A single arginine stands out in a site otherwise made largely of hydrophobic and small side chains. It is the only arginine or lysine the binder meets there, and acidic binder residues can pair with it. The target is a protein phosphatase 2C from Burkholderiaceae, and the binder is a 63-residue minibinder.

Target sequence: MSWRYIGASVVGTSHSKLELPCQDSSVVVEASGQNDARYLIAIASDGAGSARFAQVGAELTCETAARALTDFLAHSPDGILSIEPQALVEAVRVAIQDRATEGGSSMRDFACTVIGAVVGPEKALYFQIGDGAIVARRSGILECVFWPDGGEYANTTFFITDQDAQAHLQYRIDDRPEELALMTDGLQRLALVFSSKTVHAPFFDSMFAVLRTASVEACDELSGSLAAFLNSEPVNSRTDDDKTLILVSAVREAEV

Starting binder sequence: MDDKQKKDVIKFLVKVFQFLLKDDLKKLKKKKKKKKDDTDKKVKKVKKKFPKSLKKLIKEVMS

A model of the two together, with the target as the first chain:
């Protein structure tokens, strides 16, 4: 199994006008498991605007989660079914605490969210703390994996750095998706329709229509195009927040 | 960048900008009341701005 994937994280105008960096981070890696199993790991993190080291927290979250998942999958005969999301969150929290201790600061200074997906040959694991979104297409239907029920409580954001982070961890295992998207909250108004609690399918279909048929070699250039689109004036007129989007499409099998 | 990659890049940018244009027009029509002339002026402005934004972005990506 192989995948086409593109991704970009771009600074929002609210941060660039204050000469602040993008506080989102993301990573996509492929990993090998046992019995020739192949996995895709996609992680994104939104650093809290009030945190001194939000960018570092987001980067460390993505790096640590991807490394821990890669190492786990290399040694696990049961693959995704054996992943313990609580243990993954704890590994990330330990890494952030160690960095905070090293620098004489506290975990609060690294506050960030996390969203992630692990896609295997038959199953996918999704996990999330905070207000990003994960969208998956299965049997032709786009679904937001964890609908933001806290959308009515819009000012409550939970962080992986919070003392009670485990209480806000959402995770789910489903059959492998055909297509997958991860995004930070800067794109929710383009991607979700809150009045009907549905995915804004035309947004995703515009991008997946190209990604489905693009060559694997084109994906780096398409990631650049995605970054340019997210940083364009029409998008920035709709949102001033940092913007992260990862798109994943399974490689179509050869036709007979 | 070979010709196939250029085609994929252009197609991507065209499709995402077409989505934005359709979304903007839908929002203008949904807010339409009885002031058709005012709405028509806003629609014309949006349609004129779209090709300029797309051309600028294609030039930046292809350079």
């Amino acid at each position: 199994m192989s995948w086409r994937y593109i991704g970009a994280s771009v600074v929002g105008t609210s941060h660039s006008k204050l000469e602040l960096p993008c506080q989102d981070s993301s990573v996509v890696v492929e990993a090998s498991g046992q019995n020739d199993a192949r996995y895709l790991i996609a992680i994104a993190s939104d650093g809290a605007g009030s945190a001194r080291f939000a960018q570092v927290g987001a980067e460390l979250t993505c790096e640590t989660a991807a490394r821990a998942l890669t190492d786990f999958l290399a040694h696990s005969p049961d693959g995704i079914l054996s992943i313990e999301p609580q243990a993954l969150v704890e590994a990330v929290r330990v890494a952030i605490q160690d960095r905070a201790t090293e620098g004489g600061s506290s975990m609060r200074d690294f506050a960030c969210t996390v969203i992630g997906a692990v896609v295997g040959p038959e199953k996918a694991l999704y996990f999330q703390i905070g207000d990003g979104a994960i969208v998956a297409r299965r049997s032709g239907i786009l679904e937001c994996v964890f609908w933001p029920d806290g959308g009515e409580y819009a000012n409550t954001t939970f962080f992986i750095t919070d003392q009670d982070a485990q209480a806000h961890l959402q995770y789910r295992i489903d059959d492998r998706p055909e297509e997958l998207a991860l995004m930070t909250d800067g794109l929710q108004r383009l991607a979700l329709v809150f009045s009907s609690k549905t995915v804004h399918a035309p947004f995703f279909d515009s991008m997946f229509a190209v990604l489905r048929t693009a060559s694997v070699e084109a994906c780096d250039e398409l990631s650049g195009s995605l970054a340019a689109f997210l940083n364009s004036e029409p998008v920035n007129s709709r949102t001033d927040d940092d913007k992260t989007l990862i798109l994943v499409s399974a490689v179509r099998e050869a036709e007979v | 960048m070979d010709d196939k990659q250029k085609k994929d890049v252009i197609k991507f940018l065209v499709k995402v900008f077409q989505f934005l244009l359709k979304d903007d027009l839908k929002k203008l029509k949904k807010k339409k009341k009885k002031k058709k002339d005012d709405t028509d002026k806003k629609v014309k402005k949006v349609k004129k701005k779209f090709p300029k934004s797309l051309k600028k972005l294609i030039k930046e990506v292809m350079s």

The arginine is Arg238 of the target. In the starting design, binder residues Asp23 and Asp24 form salt bridges with it, and the backbone of binder Leu20 hydrogen-bonds to it. Helix 1 of the binder supplies most of the interface. Its Phe12 sits among target residues Ile6, Met207, Val210, Leu222, Ser225 and Leu226, while Phe17 and Leu20 reach target Phe229. Helix 2 adds a salt bridge from Lys49 to target Glu233, and Leu57 touches target Ala228.

Structures and outcomes alike are computed, not measured: each effect comes from comparing how a structure prediction model rates the interface with and without the change. Whether any of these designs really binds is unknown.

## Phenylalanine 19 to leucine

This substitution, on helix 1 of the binder, is predicted to be severely damaging. Phe19 lies against target residues His200, Pro202 and Phe203. Leu19 has no reliably predicted placement, so there are no new contacts from which to explain the loss. The working design remains the starting one.

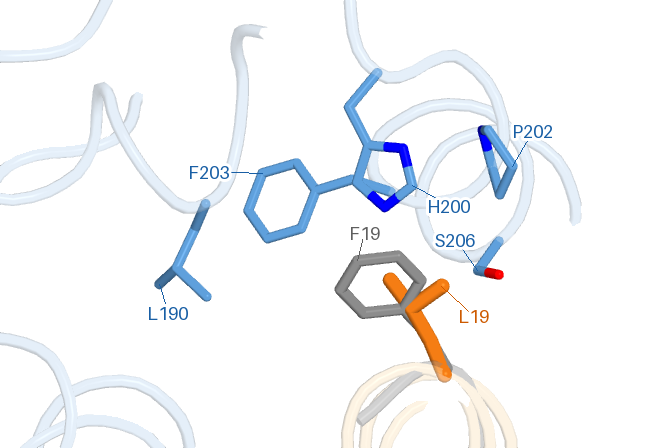
Phenylalanine 19 to leucine, with the old side chain in gray, the new one in orange and target residues including His200, Pro202 and Phe203 in blue. Here and below, any dashes link polar atoms that lie close in one sampled model; the discussion ignores those that don't recur across predictions.

## Lysine 4 to tyrosine

Predicted binding is weaker with tyrosine at this position near the start of helix 1. Lys4 makes only marginal contact with Thr213, Ala214 and Ser215 of the target, and Tyr4 settles against nothing there. The larger aromatic side chain probably finds no useful surface in exchange for the lost positive charge. Lys4 is kept.

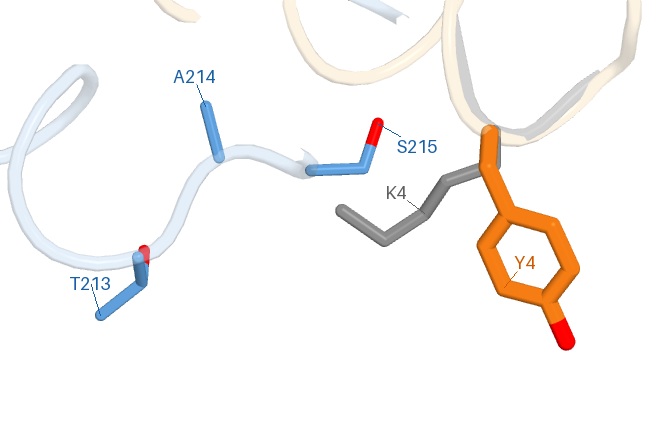
Lysine 4 to tyrosine, near target residues Thr213, Ala214 and Ser215.

## Lysine 11 to methionine

The calculation sees essentially no difference here. Both Lys11, on helix 1, and its replacement Met11 rest against Val210 of the target. Methionine is uncharged but similarly long, which may be why the contact survives. The substitution is tolerated but not carried forward.

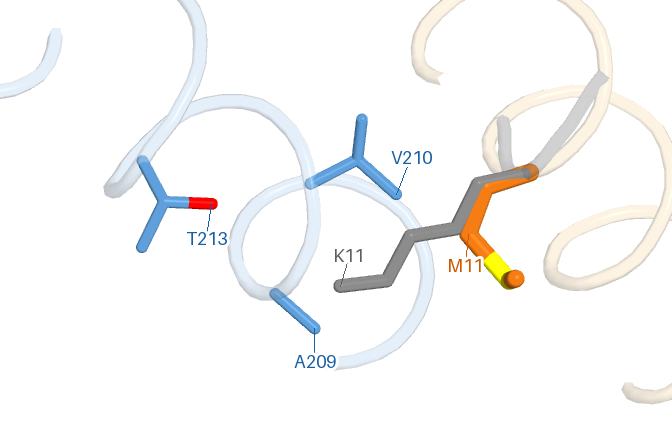
Lysine 11 to methionine, beside target residues Ala209, Val210 and Thr213.

## Phenylalanine 19 to valine

Valine at position 19 is predicted to improve binding, and the substitution enters the working design. Val19 keeps the contacts with Pro202 and Phe203 of the target but gives up His200. Elsewhere, binder Val16 gains Phe203 and Leu20 gains Leu190, whereas Asp23 loses its salt bridge with Arg238. A smaller side chain may let its neighbors sit closer to the target, though that does not explain why leucine fares so badly.

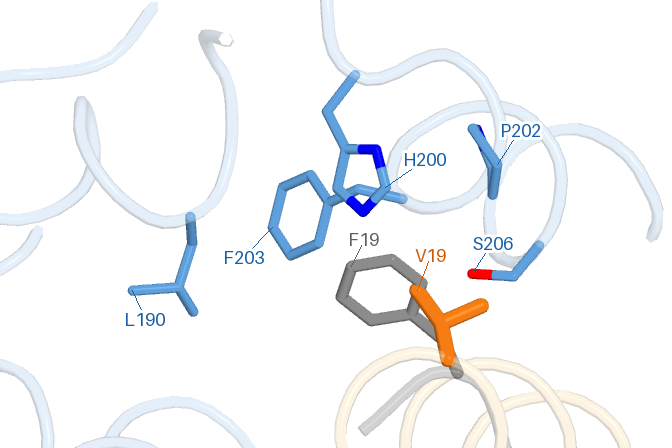
Phenylalanine 19 to valine, with target residues Leu190, His200, Pro202, Phe203 and Ser206.

## Leucine 57 to valine

On helix 2, this substitution is favored by the calculation and is also adopted. Leu57 touches Ala228 and Ser232 of the target; Val57 retains only Ala228. The gain therefore comes despite a shorter contact list. A more compact hydrophobic side chain may simply suit the small alanine better.

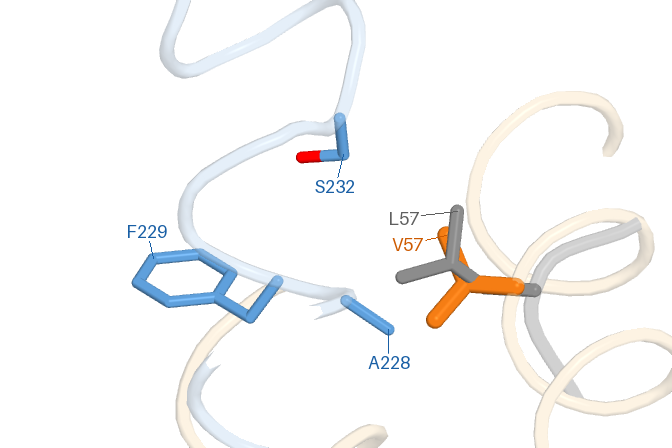
Leucine 57 to valine, with target residues Ala228, Phe229 and Ser232.

## Glutamine 5 to valine

Exchanging this polar helix 1 residue for a hydrophobic one leaves predicted binding about level. Gln5 rests on Ala218 of the target, and Val5 does the same while also reaching Glu221. The added contact brings no visible benefit, perhaps because valine offers an acidic side chain little beyond contact. The working design retains Gln5.

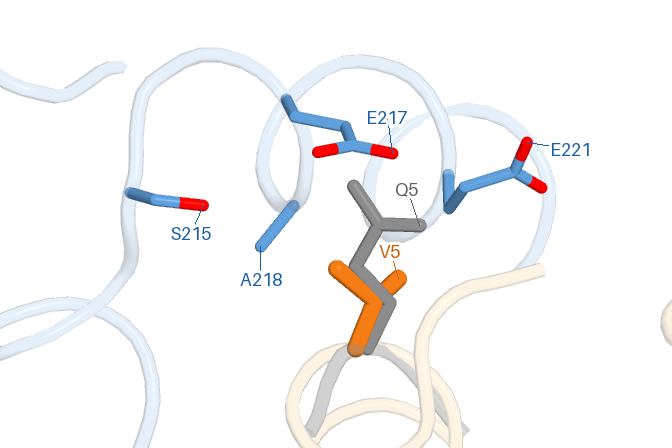
Glutamine 5 to valine, with target residues Ser215, Glu217, Ala218 and Glu221.

## Phenylalanine 50 to glutamine

Glutamine at this helix 2 position is predicted to impair binding greatly. Both Phe50 and Gln50 lie against Pro234 of the target, so the direct contact persists. Around it, Leu20 loses Phe203 and Asp23 loses His200, while Phe17 picks up Ser232. A polar amide is probably a poorer partner for proline than a hydrophobic ring. Phe50 stays.

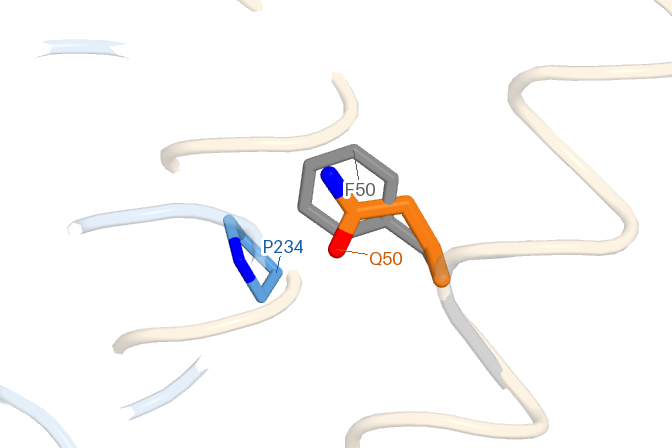
Phenylalanine 50 to glutamine, beside target residue Pro234.

## Aspartate 8 to threonine

Predicted binding is unchanged, within the resolution of the comparison, when this helix 1 residue loses its charge. Asp8 sits by Val210 of the target, whereas Thr8 sits by Leu222. One modest hydrophobic contact replaces another, and no salt bridge is given up, which fits the neutral result. Asp8 remains in the working design.

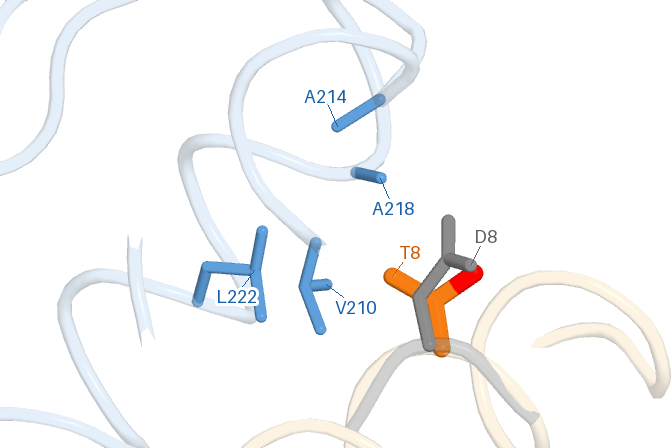
Aspartate 8 to threonine, with target residues Val210, Ala214, Ala218 and Leu222.

## Valine 19 to isoleucine

Adding one carbon to the valine now at position 19 is disfavored by the calculation. Ile19 still meets Pro202 and Phe203, exactly as Val19 does, but Lys15 one turn earlier loses its contact with Ala209 of the target. The extra bulk may disturb this stretch of the helix, although the contacts show only that small change. Val19 is kept.

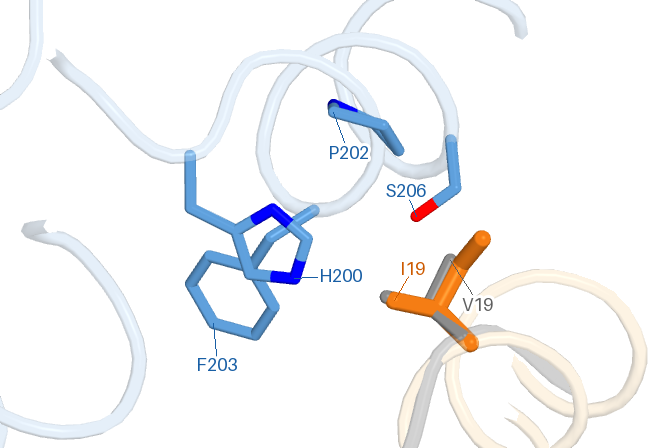
Valine 19 to isoleucine, with target residues His200, Pro202, Phe203 and Ser206.

## Lysine 11 to leucine

Leucine at position 11 is predicted to be tolerated, with no meaningful gain or loss. Like lysine and methionine, it rests against target Val210. The neutral results suggest that the lysine's charge matters little here and that its contact can be replaced by a hydrophobic one. The working design does not change.

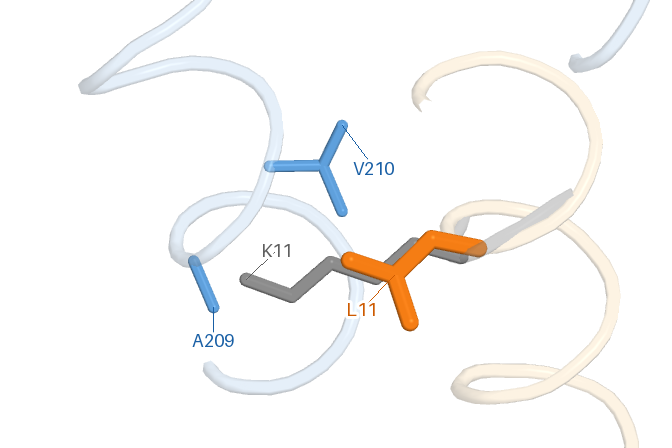
Lysine 11 to leucine, beside target residues Ala209 and Val210.

## Aspartate 23 to tyrosine

This substitution near the end of helix 1 is predicted to be highly damaging. Asp23 both touches His200 of the target and hydrogen-bonds to it; Tyr23 keeps the touch but loses the hydrogen bond. Leu20 also drops its contact with Pro234. Losing a small acidic group beside His200, in a region that also holds Arg238, is a likely part of the cost. Asp23 stays.

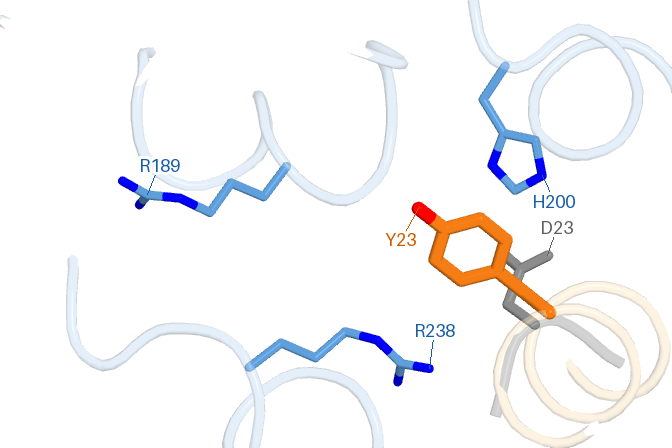
Aspartate 23 to tyrosine, with target residues Arg189, His200 and Arg238.

## Aspartate 8 to glutamate

Lengthening the acidic side chain at position 8 makes no appreciable difference to predicted binding. Asp8 rests on Val210, while Glu8 only grazes a wider group: Val210, Thr213, Ala214, Ser215, Ala218 and Leu222. Nearby, Gln5 gains a hydrogen bond to the backbone of target Glu217. That gain may offset the looser contact. The working design keeps aspartate.

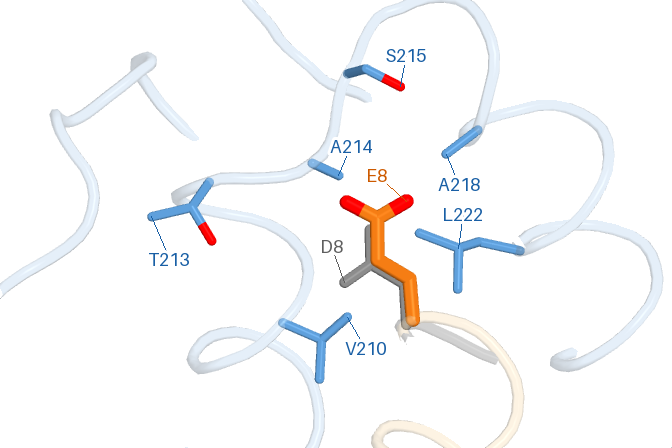
Aspartate 8 to glutamate, among target residues Val210, Thr213, Ala214, Ser215, Ala218 and Leu222.

## Leucine 13 to valine

Predicted binding is weaker with the shorter side chain at this helix 1 position. Leu13 lies against Ser225 of the target, and Val13 hardly reaches it. Phe17 gains Ser232 and Val61 gains Ser225, but these additions do not rescue the design. Valine is probably too small to fill the space that leucine occupies, so Leu13 is retained.

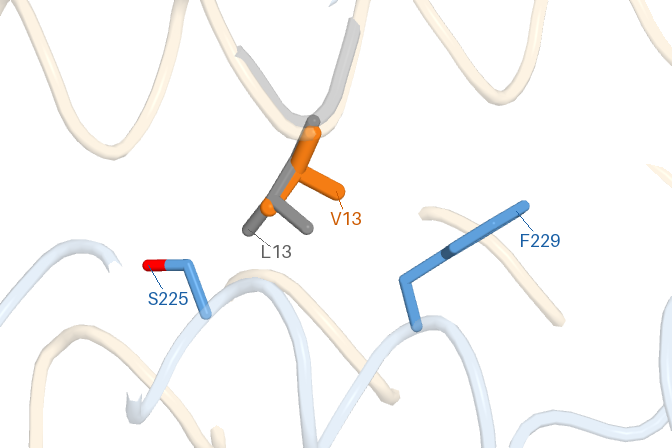
Leucine 13 to valine, with target residues Ser225 and Phe229.

## Leucine 20 to glutamate

Placing a negative charge at this helix 1 position is strongly disfavored by the calculation. Leu20 touches Leu190, Phe203, Phe229, Pro234 and Arg238 of the target, and its backbone hydrogen-bonds to Arg238. Glu20 has no dependable predicted position. Arg238 might seem to invite an acid, but most of these neighbors are hydrophobic and probably disfavor a charged group. Leu20 stays.

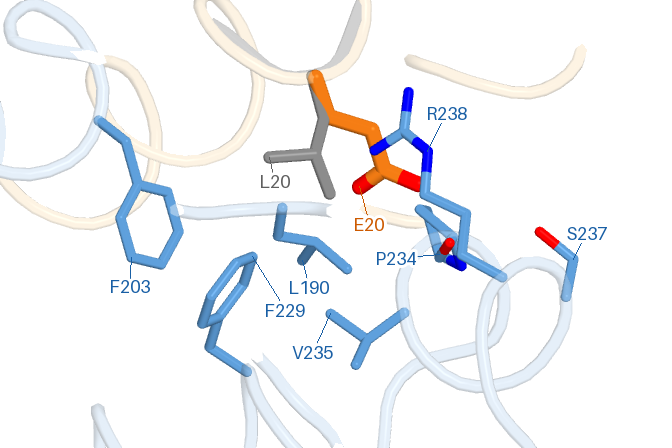
Leucine 20 to glutamate, the variant laid onto the earlier design's pose, with target residues including Leu190, Phe203, Phe229, Pro234 and Arg238.

## Phenylalanine 50 to leucine

Leucine in place of this helix 2 phenylalanine leaves predicted binding about the same. Leu50 maintains the contact with target Pro234, though Leu20 loses Leu190, Phe203 and Pro234. Set beside the glutamine result, this suggests that hydrophobic character matters more here than an aromatic ring. The working design still carries Phe50.

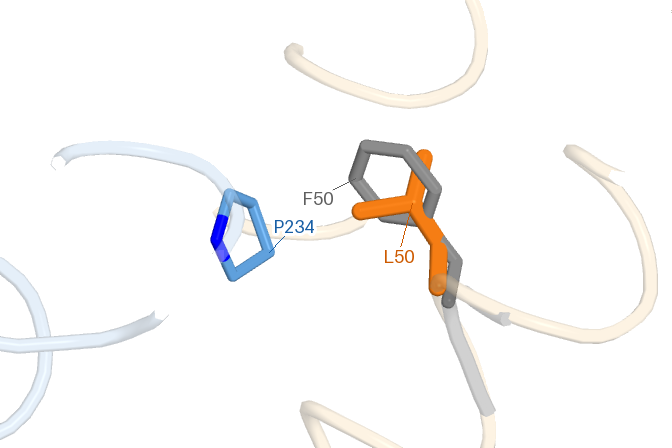
Phenylalanine 50 to leucine, beside target residue Pro234.

## Leucine 13 to isoleucine, aspartate 23 to glutamate, valine 57 to isoleucine

Together, these three substitutions are predicted to be severely damaging. In the working design, Leu13 meets Ser225, Asp23 touches and hydrogen-bonds to His200, and Val57 meets Ala228, all on the target. None of the replacements has a trustworthy predicted placement. The loss cannot be assigned to any one of them, and all three are dropped.

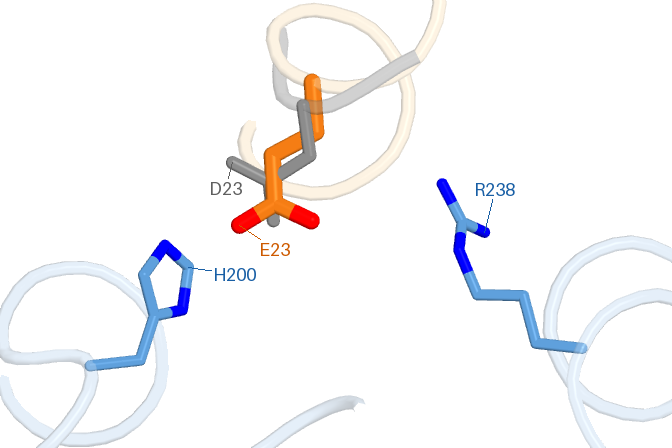
Aspartate 23 to glutamate, one of three simultaneous substitutions, near target residues His200 and Arg238.

## Lysine 15 to arginine, phenylalanine 50 to tyrosine, serine 53 to glutamate

This combination is predicted to be advantageous, and all three substitutions join the working design. On helix 1, Arg15 keeps the positive charge of Lys15 and its contacts with Ser206 and Ala209 of the target. On helix 2, Tyr50 stays against Pro234 and adds a hydrogen bond to Arg238. Glu53 also keeps the Pro234 contact of Ser53, while gaining contact with Glu233 and a hydrogen bond to its backbone. The new polar contacts may contribute, but the individual shares are unresolved.

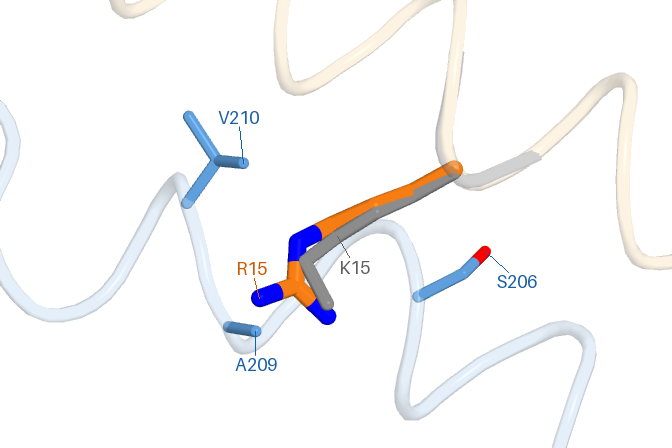
Lysine 15 to arginine, one of three simultaneous substitutions, with target residues Ser206, Ala209 and Val210.

## Leucine 20 to tyrosine, aspartate 23 to arginine, glutamate 53 to aspartate

Predicted binding is far weaker when these three changes are made at once. Tyr20 loses Pro234 and the backbone hydrogen bond to Arg238. Arg23 still touches His200 and hydrogen-bonds to the backbone of target Arg189 and Leu190, but no longer to His200. Asp53 keeps only Pro234, and Lys49 loses its salt bridge with Glu233. Several useful contacts vanish together, so no single substitution can be blamed. The working design stands.

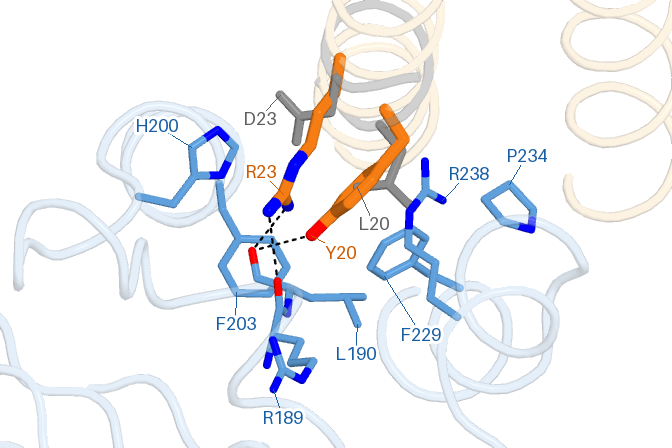
Leucine 20 to tyrosine and aspartate 23 to arginine, with target residues including Arg189, Leu190, His200, Phe229 and Arg238.

## The best design and what the site favors

The best design overall carries valine 19, valine 57, arginine 15, tyrosine 50 and glutamate 53. Its predicted binding is much stronger than that of the starting design.

Best design sequence: MDDKQKKDVIKFLVRVFQVLLKDDLKKLKKKKKKKKDDTDKKVKKVKKKYPKELKKVIKEVMS

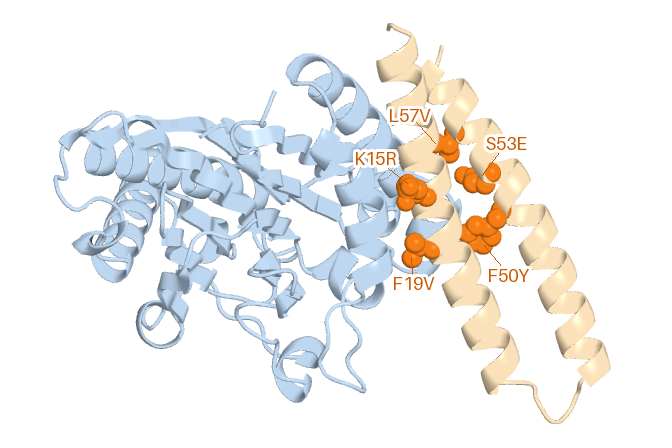
The whole complex, with the target in pale blue, the binder in pale orange and the side chains that differ from the start as orange spheres.

The predictions favor a hydrophobic helix 1 face with carefully sized side chains. Leucine suits position 20, amid Leu190, Phe203, Phe229 and Pro234 of the target; glutamate there is heavily disfavored. Position 13 favors leucine over valine. At position 19, valine does better than phenylalanine, leucine or isoleucine, so the preference is specific rather than a simple trend with size. Phe12 makes the broadest hydrophobic contact of all, but no replacement is tested.

Around His200 and Arg238, an acidic residue at position 23 looks valuable. Tyrosine is damaging there, while glutamate and arginine appear only in losing combinations. Asp24 retains its salt bridge with Arg238, as Lys49 does with Glu233, and both are sensible to preserve though untested.

On helix 2, valine is favored over leucine at position 57. Position 50 accepts phenylalanine or leucine against Pro234 but not glutamine. Tyrosine 50 and glutamate 53 belong to a favorable combination, so their separate value remains uncertain, as does that of arginine 15.

Positions 5, 8 and 11 tolerate every substitution tried, and offer little predicted gain. At position 4, lysine is preferred to tyrosine. The main things to avoid are charge in the hydrophobic pocket at position 20, a polar amide against Pro234, and the loss of the acid beside His200.